# Changing a minibinder against a mosquito glycoside hydrolase

The target is a glycoside hydrolase family 19 catalytic domain-containing protein from Culicinae, possibly just one domain of it.

Target sequence: MLTRKQLNDALAACGYSEVSSSLGTIIVNQINDMTNNSNEIAMFLAQVIHESGGFVHREEWNKGAGQSYVPYYGRGFIQLTHDYNYRAASLAIFGDERLVDEPNMVFDDLELSMRVSIWFWETIVRPKGGPRNNNFGLTTDAINGALEKPGSELARRRYQLYTNIARVFGIQNLAKEY

Starting binder sequence: MKSVEELKEELRRLMREAAESRGSLTAAEREELAEAFAEALDELARLVPEPEVDGFFEAQGLRLGRSAYIRLFQ

All structures and binding effects described here are computed predictions, and none has been measured.

## 1. R22Y/R71S

Each mutant is built from, and compared with, the best design so far, called the parent sequence. In the starting binder, loop residue R22 hydrogen-bonds to the backbone of target G66. R71, in helix 4, lies against target Y69 and T81 and hydrogen-bonds to T81 and the Q79 backbone.

With R22Y/R71S, the binder is predicted to hold the target less firmly, and no reliable pose emerges. Serine is probably too short to replace the bonds of R71, though either change could be responsible.

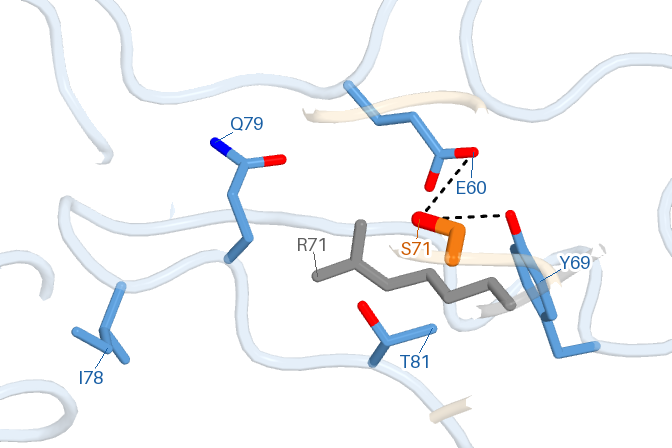
Binder change R71S near target Y69, Q79 and T81, with the old side chain gray, the new one orange and target residues blue. Only one of the repeated predictions is pictured each time, with dashes for its possible hydrogen bonds; the text goes by what most predictions agree on, which may be fewer bonds.

## 2. L41Q/S67R

Binder L41, in helix 2, rests on target L154. S67, in helix 4, touches target N144 and hydrogen-bonds to E51 through both backbone and side chain.

The L41Q/S67R mutant is a weaker predicted binder than the parent sequence, and its placement is uncertain. Glutamine may spoil a hydrophobic contact, or arginine may crowd a site suited to serine.

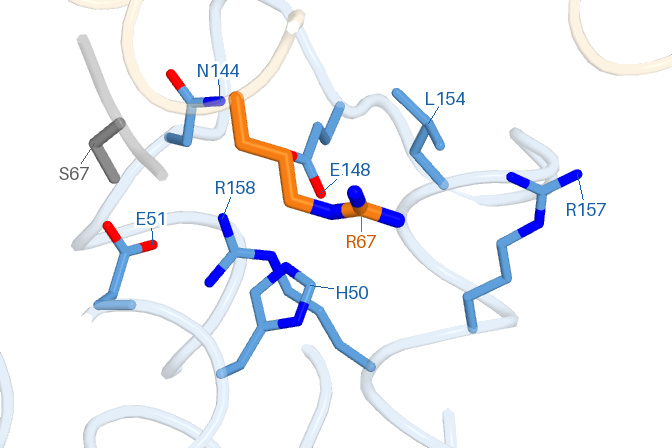
Binder change S67R, overlaid on the parent's pose, near target H50, E51 and N144.

## 3. R63F/L64P

Binder loop residue R63 contacts target H57 and E60 and hydrogen-bonds to the E59 backbone. Neighboring L64 has no lasting contact.

Swapping in R63F/L64P is expected to leave the binder far stronger, and this mutant becomes the parent sequence. F63 lies against target H57 and W61, and P64 against H57. Binder G65 gains a backbone-to-backbone hydrogen bond with target E51, and I70 reaches target N144. Aromatic packing and a stiffer loop could both contribute.

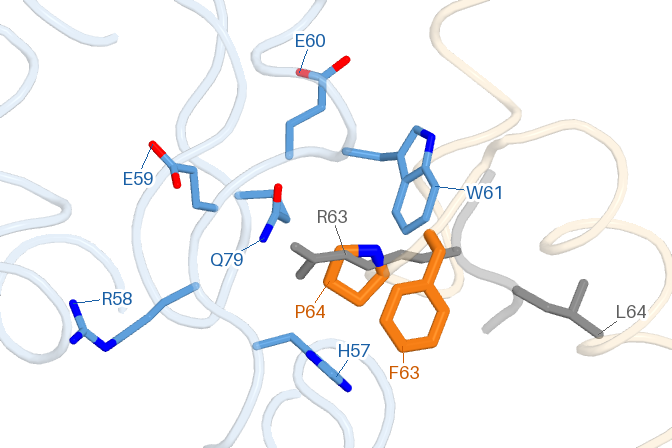
Binder changes R63F/L64P beside target H57, E59, E60 and W61.

## 4. A45M

Binder A45, in helix 2, sits against target E153 and L154, and its backbone hydrogen-bonds to R157.

The prediction marks A45M as probably a much worse binder, with no dependable pose. The helix likely approaches the target too closely here to admit a longer side chain.

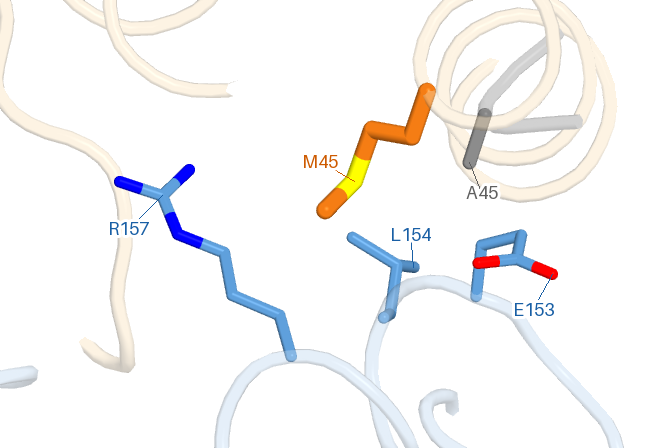
Binder change A45M beside target E153, L154 and R157.

## 5. R22V/F63R

Binder R22 bonds to the backbone of target G66 and touches Q67, while F63 rests on target H57 and W61.

With R22V/F63R, the modelled binder holds the target far less firmly and cannot be placed with confidence. Valine cannot make the side-chain bond of R22, and restoring the original R63 gives up the aromatic ring. The two effects cannot be separated.

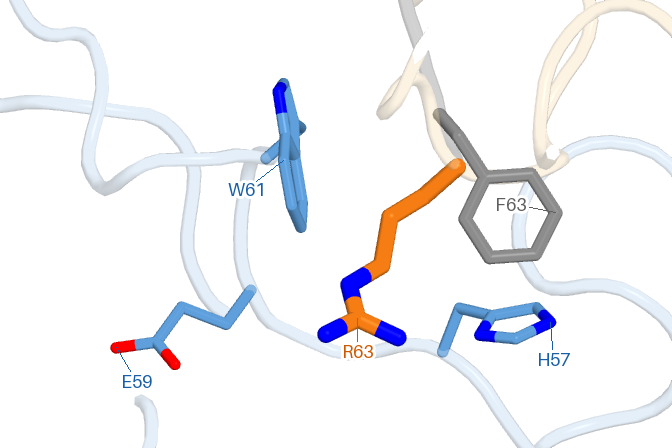
Binder change F63R near target H57, E59 and W61.

## 6. P64M

Binder P64 contacts target H57 from the loop before helix 4.

Set against the parent sequence, P64M is a far weaker predicted binder, without a trustworthy pose. Methionine is also hydrophobic, so the loss suggests that proline matters for its compact ring and its restraint on the backbone.

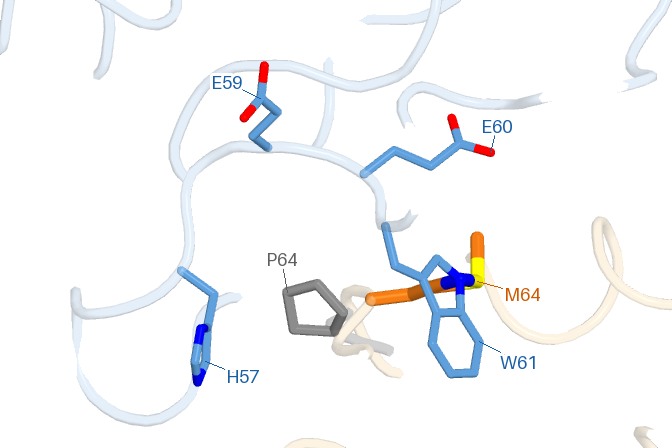
Binder change P64M near target H57, E60 and W61.

## 7. E50M

Binder E50, in helix 3, lies against target R157.

Swapping in E50M is predicted to weaken binding greatly. M50 only grazes target L154 and R157. Binder F37 and Y69 lose contact with target L147, and G65 loses its bond to target E51. A negative charge beside R157 may help seat the whole binder.

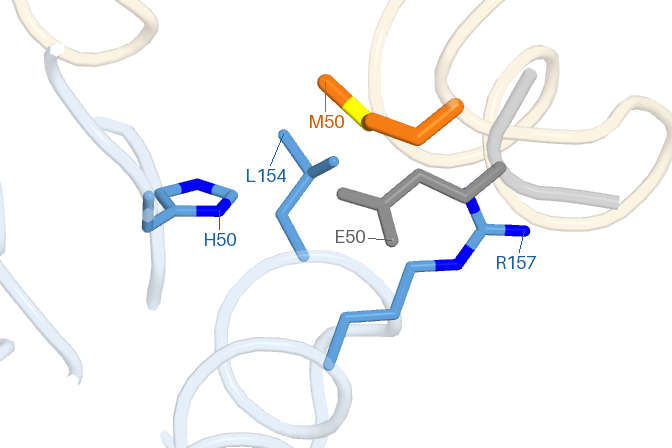
Binder change E50M near target H50, L154 and R157.

## 8. A45Y/G65R

Binder A45 fits against target E153 and L154, while G65, in the loop, bonds backbone to backbone with target E51.

A45Y/G65R is computed to be a much worse binder, and its pose is unresolved. Both changes put bulk where a tiny residue meets the target, so either could cause crowding.

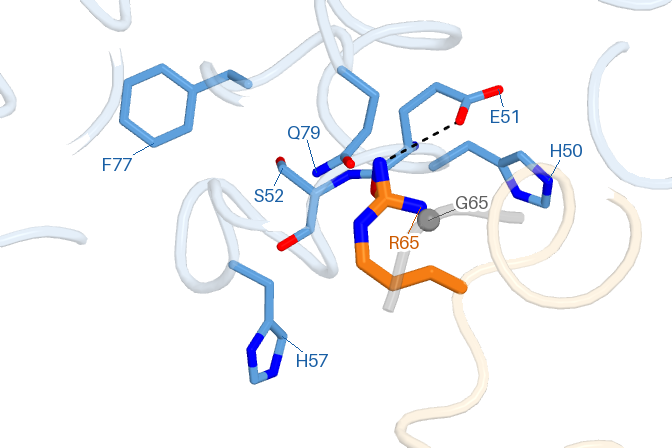
Binder change G65R near target H50, E51 and H57.

## 9. D42E/I70A

Binder D42, in helix 2, touches target S152 and hydrogen-bonds to the E153 backbone. I70, in helix 4, covers target N144, A146 and L147.

With D42E/I70A, the binder is expected to hold the target less firmly. E42 keeps the aspartate's contacts and also leans on target E153, but binder R46 loses its bond to the target G151 backbone. A70 reaches only L147. Either the longer acid or the reduced coverage could explain the decline.

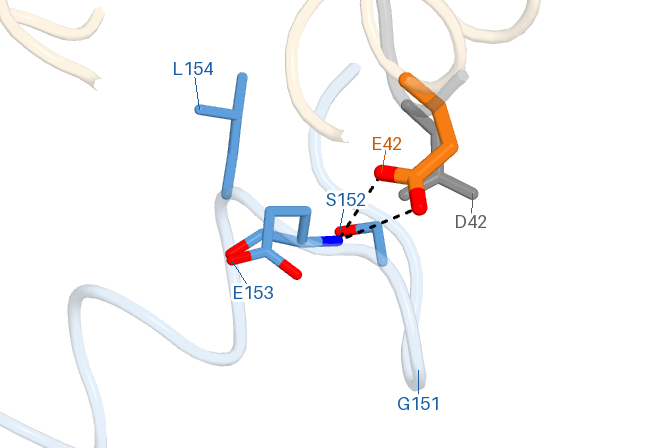
Binder change D42E beside target G151, S152 and E153.

## 10. R22T/R66H

Binder R22 contacts target G66 and Q67. R66, in helix 4, lies on target H50 and hydrogen-bonds to its backbone.

The R22T/R66H mutant is predicted to bind about as well as the parent sequence, which is retained. T22 touches target S68, H66 touches target E51, and binder G65 loses its bond to E51. Neither arginine appears essential, though new contacts may offset the losses.

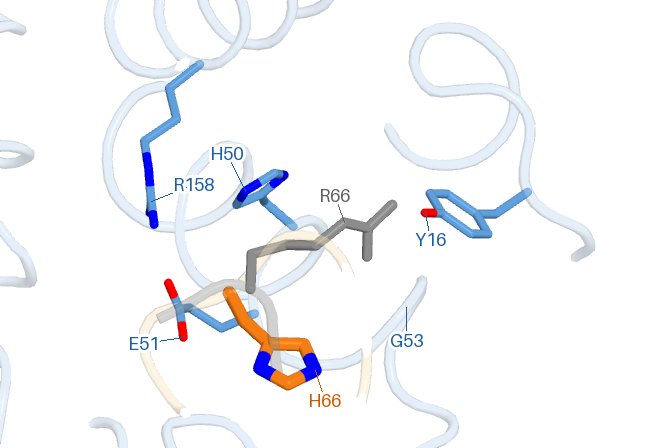
Binder change R66H near target H50 and E51.

## 11. T26S/F63G

Binder T26, in a loop, makes no persistent target contact. F63 lies against target H57 and W61.

Swapping in T26S/F63G gives a stronger predicted binder, the new parent sequence. S26 also stays clear of the target, while G63 bonds backbone to backbone with target W61. Binder E35 gains a salt bridge to target K149. Binder R71 trades its bond to target Q79 for one to Y69 and a salt bridge to E60. Glycine may let the loop settle closer, although T26S is not tested separately.

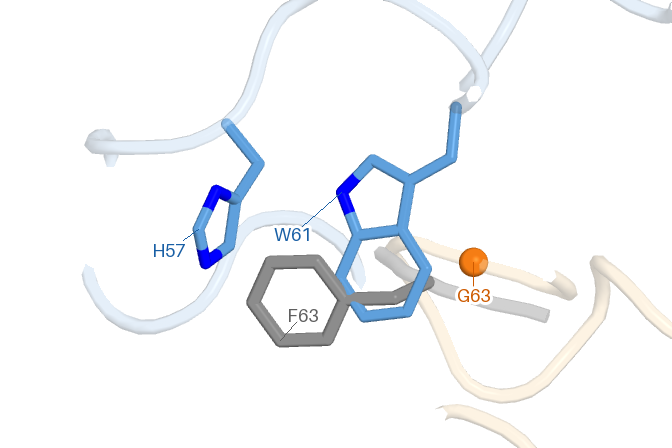
Binder change F63G beside target H57 and W61.

## 12. D54Q/I70N

Binder D54, in helix 3, has no steady partner on the target. I70 rests on target N144 and L147.

The prediction marks D54Q/I70N as probably a better binder, and both changes carry forward. N70 keeps the L147 contact and hydrogen-bonds to N144. Q54 has no steady partner either, but binder E50 now forms a salt bridge with target R157. Asparagine plausibly suits this partly polar patch, though removing the charge at 54 could also help.

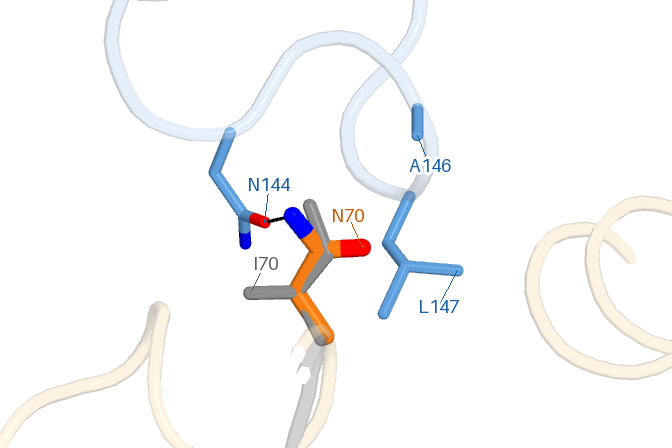
Binder change I70N beside target N144, A146 and L147.

## 13. R66P

Binder R66 touches target H50, and its backbone hydrogen-bonds to target E51.

With R66P, the binder is predicted to hold the target more firmly, so this mutant becomes the parent sequence. P66 nestles against target H50 and E51, and its backbone bonds to N144. Proline often suits the start of a helix and may fix helix 4 in a useful position. The gain comes even though binder N70 loses its bond to target N144, P64 its contact with E60, and F73 its contact with L147.

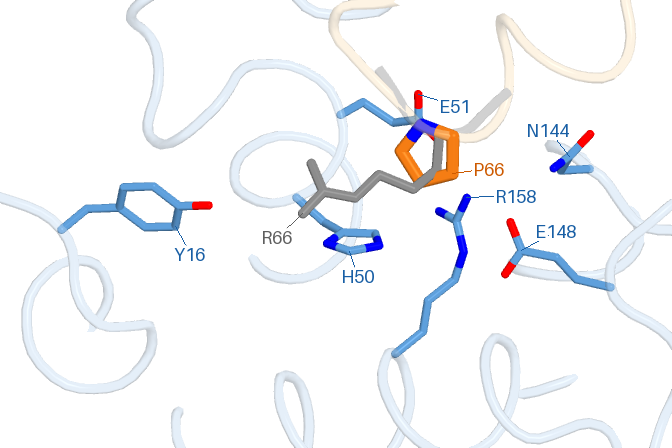
Binder change R66P near target H50, E51 and N144.

## 14. G63W

Binder G63 shares a backbone hydrogen bond with target W61.

Against the parent sequence, G63W is a far weaker binder in the model. W63 keeps that bond and adds packing on target H57 and W61. However, binder P64 leaves target W61, and binder R22 and G65 lose their bonds to target Q67 and E51. Phenylalanine was accommodated earlier, but the larger tryptophan seems to displace this version of the loop.

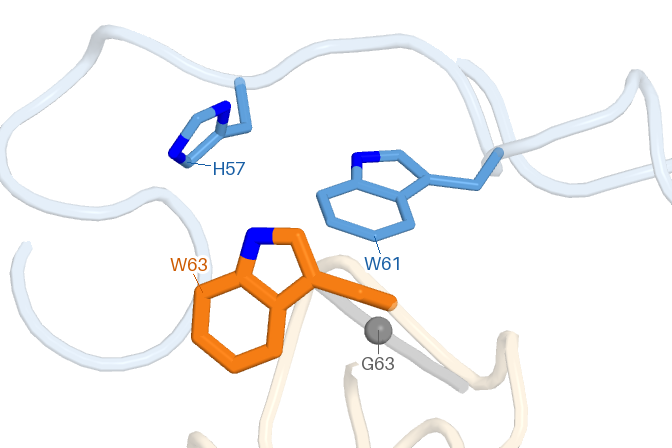
Binder change G63W beside target H57 and W61.

## 15. A45Y/E50Q

Binder A45 lies on target E153 and L154 and bonds through its backbone to R157, which also forms a salt bridge with binder E50.

Swapping in A45Y/E50Q is expected to leave the binder much weaker. Y45 keeps the alanine's contacts and also lies on R157, but Q50 merely brushes target H50 and R157. Binder V48 loses its backbone bond to R157, while N70 regains its bond to target N144. Added bulk and lost charge are both plausible causes, echoing A45M and E50M.

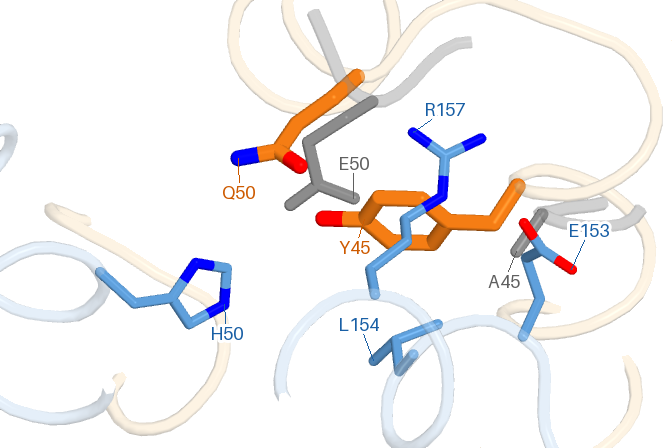
Binder changes A45Y/E50Q near target E153, L154 and R157.

## 16. P64F

Binder P64 now sits against target H57, W61 and Q79.

P64F is computed to be a worse binder. F64 touches target E51, S52, G53 and H57, but binder G63 and G65 lose their backbone bonds to the target, and R22 its bond to target Q67. As with methionine, the loop probably loses the shape that proline gives it.

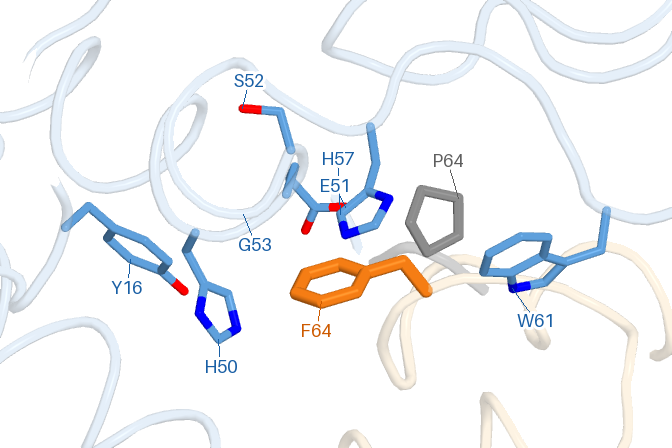
Binder change P64F near target E51, S52, G53, H57 and W61.

## 17. D42P/V53T

Binder D42 touches target S152 and bonds to the E153 backbone. V53, in helix 3, makes only glancing contact with target R157.

With D42P/V53T, the binder is predicted to hold the target far less firmly, and no convincing pose is found. Proline removes the bonding side chain and may distort helix 2, making it the likelier cause, though V53T could contribute.

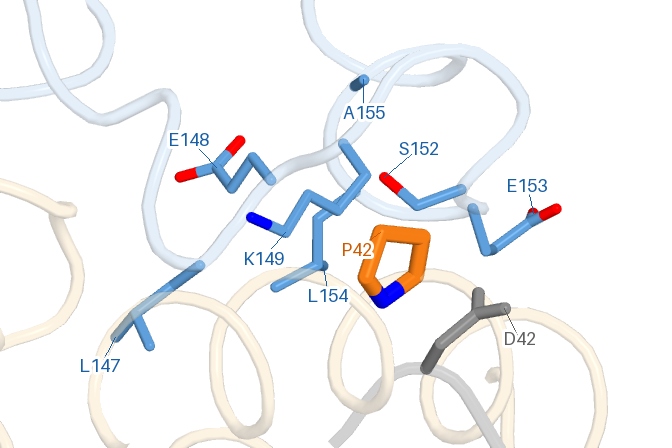
Binder change D42P, overlaid on the parent's pose, near target S152, E153 and L154.

## 18. S67E

Binder S67 hydrogen-bonds to target E51 and touches N144.

The S67E mutant is a far weaker predicted binder than the parent sequence. E67 puts a negative charge beside target E51, and binder G65 loses its bond there. New contacts from binder P64 to target E60 and F73 to L147 do not compensate. Repulsion is likely, but the decline with L41Q/S67R suggests that size may matter too.

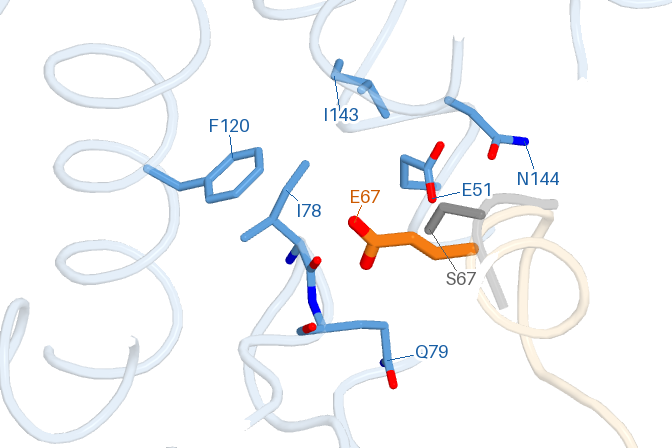
Binder change S67E near target E51, Q79 and N144.

## What the predictions favor

The best design is mutant 13, which differs from the start by T26S/D54Q/R63G/L64P/R66P/I70N. It is predicted to bind far more strongly than the starting binder, with a confidently modelled interface.

Final binder sequence: MKSVEELKEELRRLMREAAESRGSLSAAEREELAEAFAEALDELARLVPEPEVQGFFEAQGLGPGPSAYNRLFQ

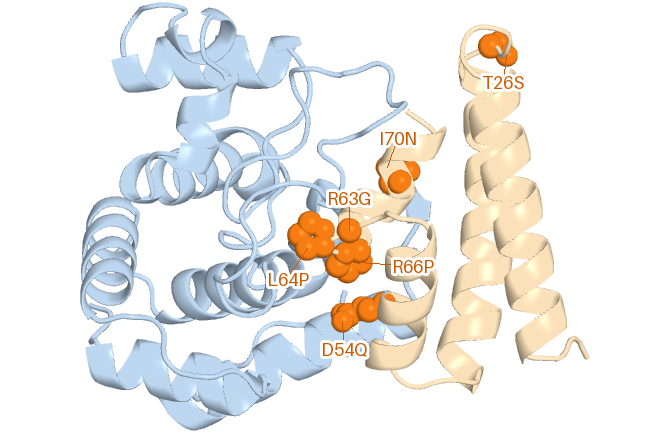
The final complex, with the target pale blue, the binder pale orange and side chains that differ from the start as orange spheres.

Around target H50, E51, H57 and W61, the predictions favor compact residues at binder positions 63 to 67. Glycines at 63 and 65 accompany backbone hydrogen bonds, prolines at 64 and 66 supply packing and probably rigidity, and serine at 67 bonds to target E51.

Along target S152 to R157, they favor a small alanine at binder 45 and a negative charge at 50, with D42 and R46 bonding to the target backbone. Binder F37, A38 and L41 cover the hydrophobic target residues L147 and L154, although none is tested alone. Position 70 accepts isoleucine or asparagine against L147, and R71 reaches target E60, Y69 and T81.

The predictions argue against bulk at binder 45, tryptophan at 63, replacing P64, neutralizing E50, long charged side chains at 67 and probably proline within helix 2. Extra contacts from a larger side chain do not appear to pay when they cost the neighboring backbone its hydrogen bonds.